User: Which surface of the target does this minibinder cover? The target is a bacterial protein required for attachment to host cells.

Target: MKTIPTLYLLAGEDGFRLLHDAGKGLAELSQAKADDFPDVAHDFSSERGRSHTVGVQFTGDGGKSDAEIERPRLAQHAVAALAAEWDKGAHDRMVISAGPKMLGALRDAMPKQVQEKIAAELHKDLMKVAAHDLPSHFKDLPL

Starting binder: SSAEQDAREEAEDARILEEAREIYRAFLREIERGSSLKESMDLLARVHRLHARVIRSRRARRARQ

Predicted structure:
């Protein structure tokens, strides 16, 4: 059997997973949770002035939800992890799966040259799907 | 103390994340200049290694809680 070595990035609001082909199905390469990153996990690494200045939503009057601030940061972490795995040279194409807002954030964090390696995008948050169940979700993609 | 150690580690994590953001900004500049895919991915891999240090440190602190 010949397959094109494919690197999969799954992302959601709470984390991301990297997987690759492992014969019959997909195998986990790595994963991270939003809680692994202080700048996403609400560690309040920002100065106390933010919490004392307004005292509303995220203690500020900026109008943005925590998700609108956190999502781009998590996406950048995910793309950096993707790049590190891609740099090992074992894969020839990528597949990305995430809900619409996270998918947009992932695309915004990727260079055009990386986007050209994306063979397919799935508009689903598959973070809770066990690896052995993932192939059924990718079965009919134009790969 | 444990609280003092946590505070030092958190401050170091913040510094590492700021360094990672600086490298990410350099990556964006190199993309604008037409850098090769390899050069661009090397910069992102450096960002990831910094992130991995922070992840490890943070997971260890949470395990102590």
């Amino acid at each position: 059997m010949k397959t094109i070595p494919t690197l999969y990035l799954l992302a959601g609001e709470d984390g991301f997973r990297l997987l690759h082909d492992a014969g019959k199905g997909l195998a986990e390469l790595s994963q991270a949770k939003a809680d692994d990153f202080p700048d996403v996990a609400h560690d309040f690494s920002s100065e106390r002035g933010r919490s004392h200045t307004v005292g509303v939503q995220f203690t500020g009057d900026g109008g943005k939800s925590d998700a609108e601030i956190e999502r781009p940061r998590l996406a950048q972490h995910a793309v950096a992890a993707l790049a590190a795995e891609w740099d090992k040279g074992a894969h020839d194409r990528m597949v990305i799966s995430a809900g619409p807002k996270m998918l947009g954030a992932l695309r915004d964090a990727m260079p055009k040259q990386v986007q050209e390696k994306i063979a397919a995008e799935l508009h689903k948050d598959l973070m809770k799907v066990a690896a052995h169940d993932l192939p059924s979700h990718f079965k009919d993609l134009p790969l | 103390s444990s609280a003092e150690q946590d505070a030092r580690e958190e401050a170091e994590d913040a510094r590492i994340l700021e360094e990672a953001r600086e490298i990410y900004r350099a990556f964006l500049r190199e993309i604008e200049r037409g850098s090769s895919l390899k050069e661009s991915m090397d910069l992102l891999a450096r960002v990831h290694r910094l992130h991995a240090r922070v992840i490890r440190s943070r997971r260890a602190r949470r395990a102590r809680q």

Reply: The binder's two helices cover an alanine-rich target helix running from Gln76 to Asp87, the stretch around target Pro111, and an acidic patch around target Asp36 and Phe37. All structures and outcomes here are computed by a structural model, so they are plausible but unmeasured.

User: Is the binder's Asp42→Arg variant worse at binding than the starting design?

Reply: No, it is predicted to be equivalent. Asp42 sits near the like charge of target Asp87, while arginine only grazes that residue. A salt bridge from binder Arg62 to target Asp36 is also lost. The start remains our working design, on which changes are made.

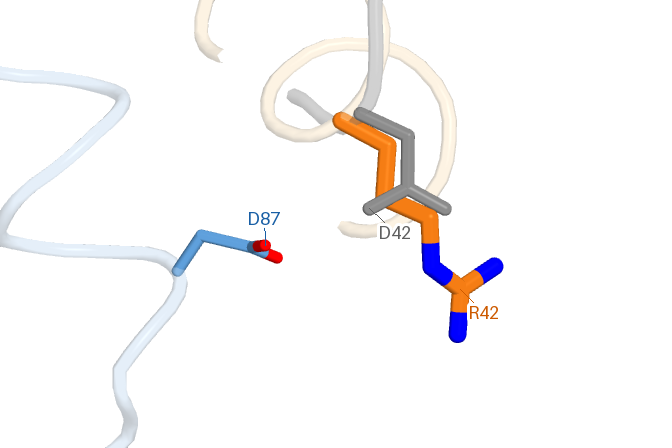
Asp42→Arg beside target Asp87, with the old side chain gray, the new one orange and target residues blue. Each close-up shows one of several predicted models, with close polar atoms joined by dashes; the description keeps to bonds found in a majority of the models.

User: If we make Ile55→His, do we lose affinity?

Reply: Yes, predicted affinity falls sharply. Ile55 rests against target Asp36 and Phe37, and with histidine the binder cannot be placed reliably. A polar ring may be a poor substitute for hydrocarbon beside the phenylalanine.

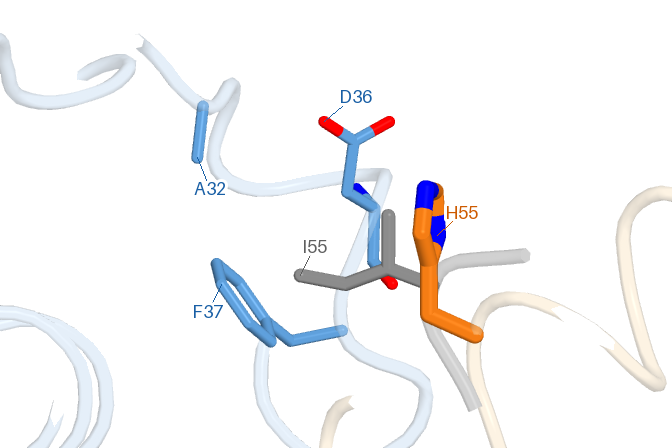
Ile55→His with target Ala32, Asp36 and Phe37.

User: Is Tyr24→Ile harmful or helpful to the complex?

Reply: Very helpful in the model, and this becomes the working design. Isoleucine keeps the contact with target Gln76 but gives up tyrosine's hydrogen bond to the target Ala109 backbone. Binder Glu32 gains hydrogen bonds to target Lys112 and Gln113, and binder Ser40 meets target Pro111, so the benefit may be indirect.

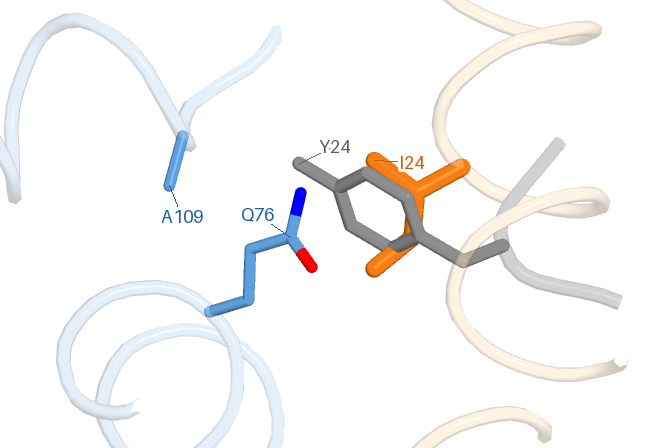
Tyr24→Ile with target Gln76 and Ala109.

User: Following Glu10→Ile, how does the binder compare with the working design?

Reply: It is predicted to bind much worse. Glu10 has no stable partner, whereas isoleucine reaches target Phe44. However, binder Glu32 loses its hold on target Pro111 and Lys112, which may outweigh the new contact.

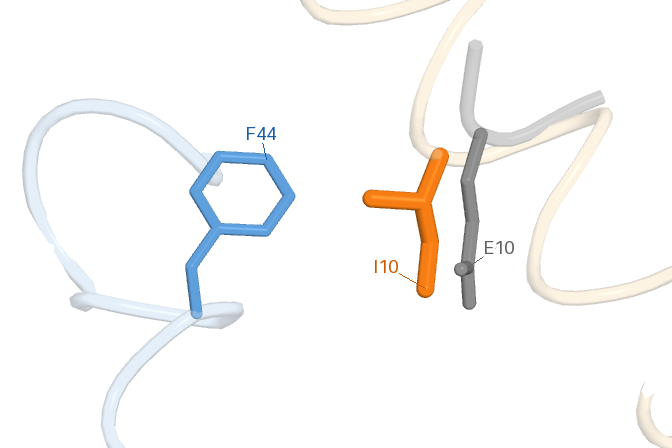
Glu10→Ile with target Phe44.

User: Is the Ser40→Leu variant worse at binding?

Reply: Yes, far worse in the prediction. Ser40 lies against target Pro111, and the leucine variant has no dependable placement, so there are no new contacts to explain the loss.

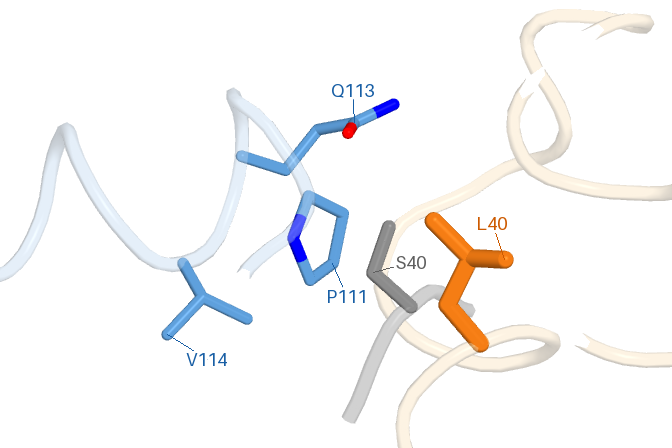
Ser40→Leu with target Pro111, Gln113 and Val114.

User: Does Arg33→Tyr cost us affinity?

Reply: Yes, computed affinity drops steeply. Arg33 only brushes target Gln113, yet tyrosine leaves the binding mode uncertain. So faint a contact does not account for the result.

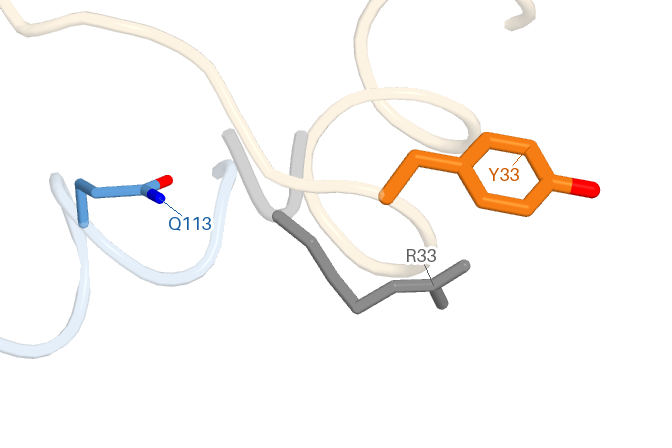
Arg33→Tyr near target Gln113, with the variant laid onto the earlier design's pose.

User: Are Glu10→Ile and Ser40→Leu together harmful or helpful?

Reply: Very harmful, by prediction, as each is alone on this design. Glu10 has no lasting contact and Ser40 touches target Pro111, but with both replaced the model finds no convincing complex. Neither rescues the other.

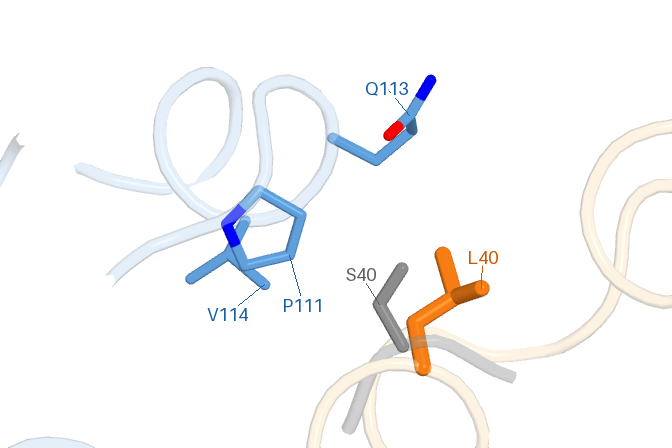
Ser40→Leu in the paired variant, with target Pro111, Gln113 and Val114.

User: Following Ile24→Tyr and Ile31→Arg, how does binding compare?

Reply: It is predicted to be better, making this the working design. Tyr24 regains its hydrogen bond to target Ala109. Where Ile31 has no steady contact, arginine hydrogen-bonds to the backbone of target Asp108 and Met110 and lies along Pro111 and Lys112. Its long side chain and several donors probably suit exposed backbone carbonyls. With tyrosine restored, Arg31 is the only difference from the start, so it accounts for the gain over that design.

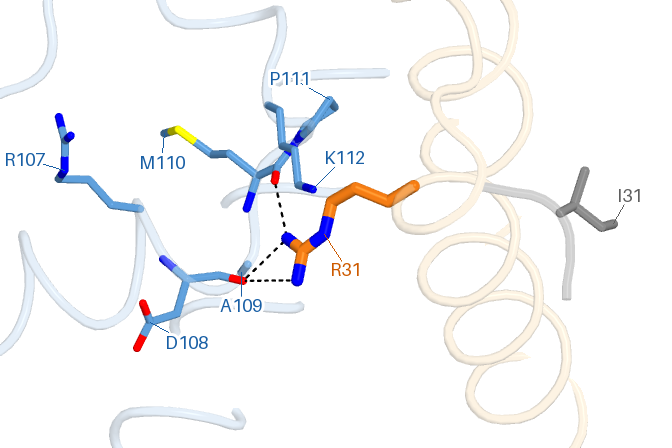
Ile31→Arg with target Arg107 through Lys112, the old binder laid onto the new pose.

User: Is the variant with Ala45→Glu and Arg62→Pro worse at binding?

Reply: No, it is modelled as equivalent, and neither change is kept. Ala45 sits against target Ala84, which glutamate hardly reaches, and proline loses Arg62's salt bridge to target Asp35. Neither contact seems essential.

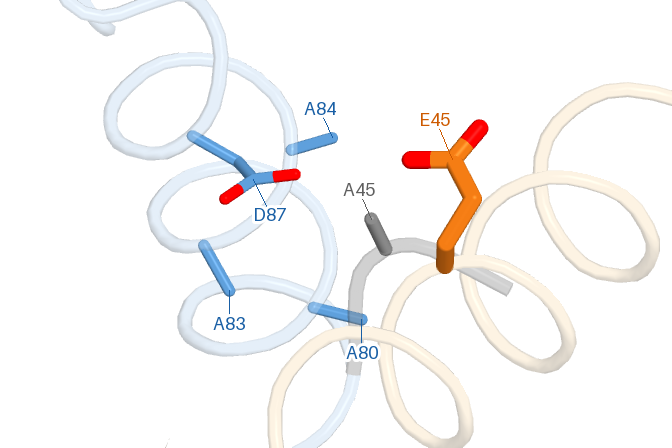
Ala45→Glu with target Ala80, Ala83, Ala84 and Asp87.

User: If we make Glu10→Ile on this working design, do we lose affinity?

Reply: No, predicted affinity is kept, though the change is not adopted. Glutamate skims target Phe44, and isoleucine finds no stable partner. The earlier penalty apparently depends on the rest of the binder.

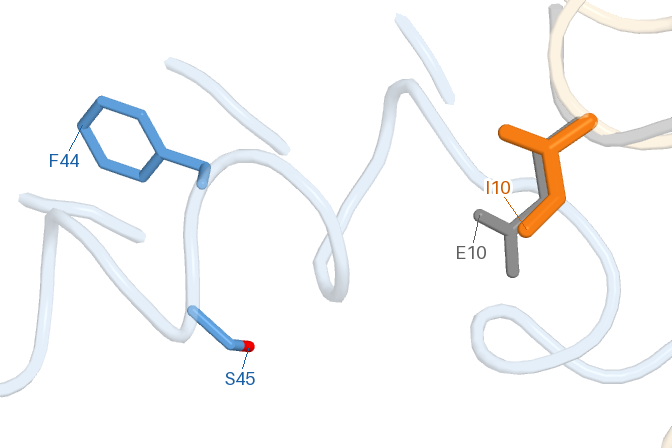
Glu10→Ile with target Phe44 and Ser45.

User: Is Arg59→Asn harmful or helpful?

Reply: Strongly harmful in the model. Arg59 forms a salt bridge with target Asp36, and the variant has no trustworthy pose. Asparagine, short and neutral, presumably cannot replace that charge pairing.

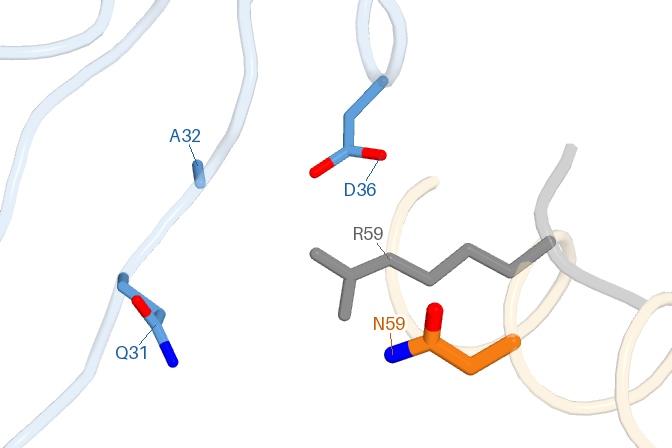
Arg59→Asn with target Gln31, Ala32 and Asp36.

User: After Leu44→Trp, how does the binder compare?

Reply: It is expected to bind far worse. Leucine fits against target Ala83 and Pro111. Tryptophan instead meets target Gln76 and His77, hydrogen-bonding to the Gln76 backbone, and the binder sits differently. The double ring is probably too large for the original site.

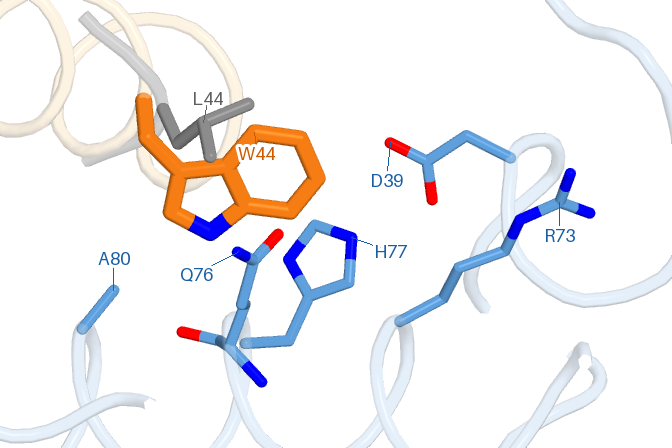
Leu44→Trp with target Gln76, His77 and Ala80, the old binder laid onto the new pose.

User: Is the Arg58→Ile variant a weaker binder?

Reply: Yes, it is predicted to be weaker. Arg58 makes salt bridges with target Asp35 and Asp43 and a hydrogen bond to the Asp35 backbone. Isoleucine retains only the contact with target Pro38, suggesting that packing alone serves this acidic patch less well.

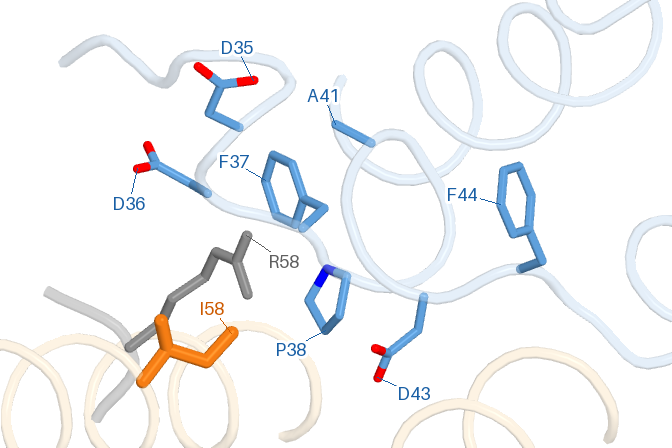
Arg58→Ile with target Asp35, Asp36, Pro38 and Asp43.

User: If we make Met41→Trp, does affinity fall?

Reply: Yes, modelled affinity falls a long way. Methionine nestles among target Ala83, Trp86 and Pro111. Tryptophan reaches target Val79, Leu82, Met94 and Val114 but leaves Trp86 and Pro111, while binder Arg21, Tyr24 and Arg58 lose polar contacts. Its rigid bulk may disturb the wider fit.

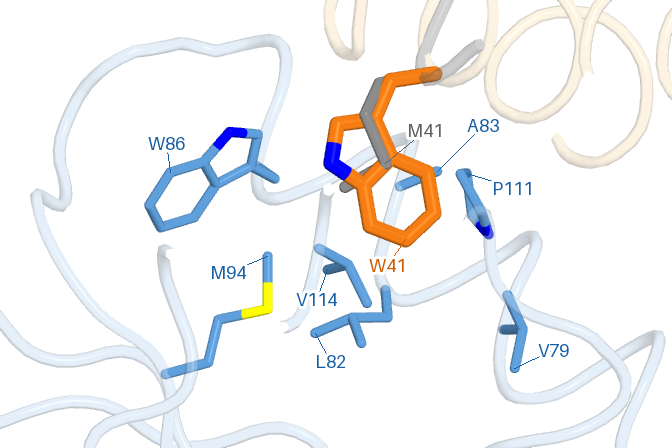
Met41→Trp with target Val79, Leu82, Ala83, Trp86, Met94, Pro111 and Val114.

User: Does Arg31→His harm or help the complex?

Reply: It is predicted to harm it greatly. Arginine's hydrogen bonds to target Asp108 and Met110 vanish, histidine merely grazes target Gln113, and the binder shifts. Histidine is probably too short to reach that backbone.

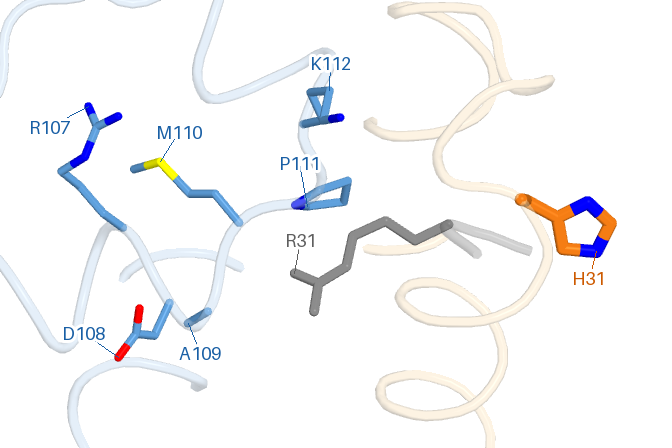
Arg31→His with target Arg107 through Lys112.

User: Following Arg8→Ala and Ile23→Ala, how does binding compare?

Reply: It is computed to be comparable, so the working design stands. Neither position holds the target before or after, and the contacts gained and lost elsewhere appear to balance.

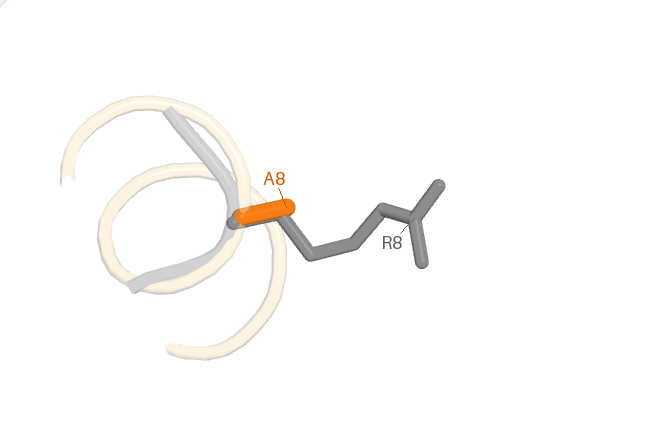
Arg8→Ala, the old binder laid onto the new pose, with no target residue near enough to draw.

User: Is the Leu44→Tyr variant worse at binding?

Reply: Yes, much worse by prediction. Leucine's fit against target Ala83 and Pro111 gives way to an uncertain placement. As with tryptophan, a large aromatic ring seems to lack room here.

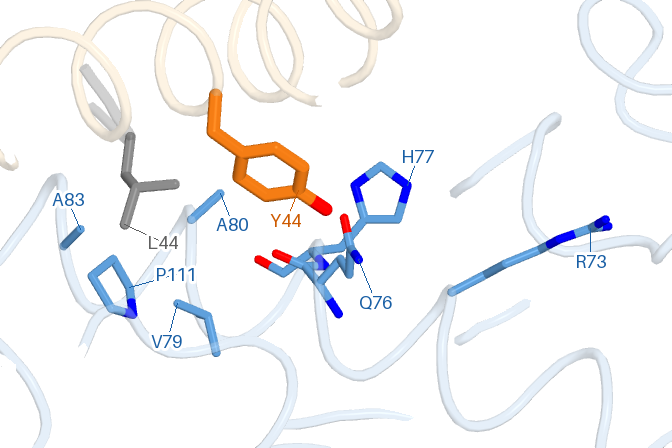
Leu44→Tyr with target Gln76, Ala80, Ala83 and Pro111.

User: Do we lose affinity with Val47→Met?

Reply: No, expected affinity holds, and valine stays. Val47 touches target Ala80, while methionine only skims Ala80 and Gln76. Close packing at this position may matter little.

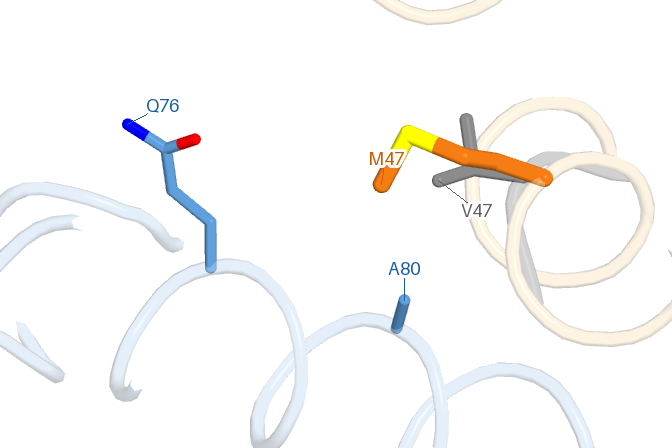
Val47→Met with target Gln76 and Ala80.

User: Is Ser40→Leu harmful or helpful on the current working design?

Reply: Helpful, the model predicts, and it is carried forward. Both side chains touch target Pro111, but leucine offers more nonpolar surface. Binder Arg31 trades its packing against that proline for a hydrogen bond to the target Ala109 backbone, while binder Tyr24 loses its own bond there. The same change fares badly alongside Ile24 and Ile31, so its value seems to depend on one or both of those binder positions.

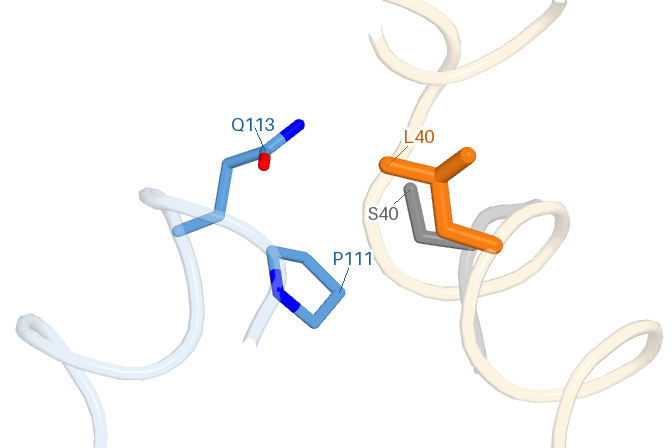
Ser40→Leu with target Pro111 and Gln113.

User: Which design is best overall?

Reply: The one carrying Ile31→Arg and Ser40→Leu, with Tyr24 as in the start. It is predicted to bind far better than the starting design, and its interface is modelled with confidence.

Final binder: SSAEQDAREEAEDARILEEAREIYRAFLRERERGSSLKELMDLLARVHRLHARVIRSRRARRARQ

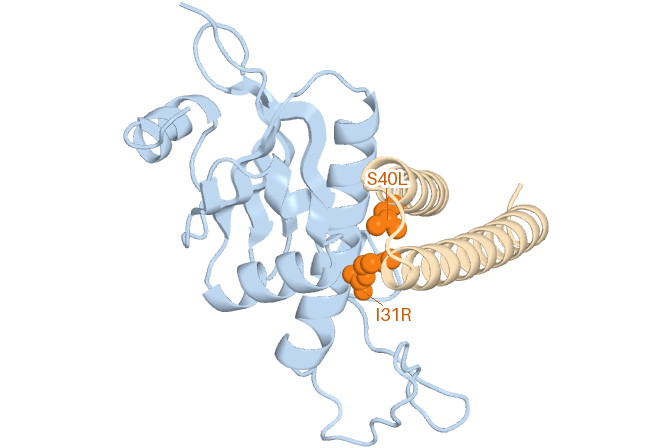
The final complex, with the target pale blue, the binder pale orange and side chains that differ from the start as orange spheres.

User: What does this target want from a binder?

Reply: Around target Pro111, the predictions favor a long hydrogen-bond donor at binder position 31, where arginine reaches the target backbone from Asp108 to Met110. Nonpolar binder residues Phe27, Leu37 and Leu40 gather around the proline, although Leu40 is favored only in the design with Tyr24 and Arg31.

Against the alanine-rich helix, they favor medium-sized hydrophobic side chains, as in binder Met41 and Leu44. Binder His48 and His51 also line that helix, but no variant tests them. At the acidic patch, they favor positive charge at binder positions 58 and 59, with binder Ile55 resting on target Phe37.

The predictions argue against large aromatics at binder positions 41 and 44, histidine at 31 or 55, tyrosine at 33, and the neutral replacements tried at 58 and 59. Binder positions 8, 23, 42, 45, 47 and 62 tolerate the changes tried without gaining from them. Positions 10 and 40 respond differently in different backgrounds, so a change is best judged again whenever the surrounding design changes.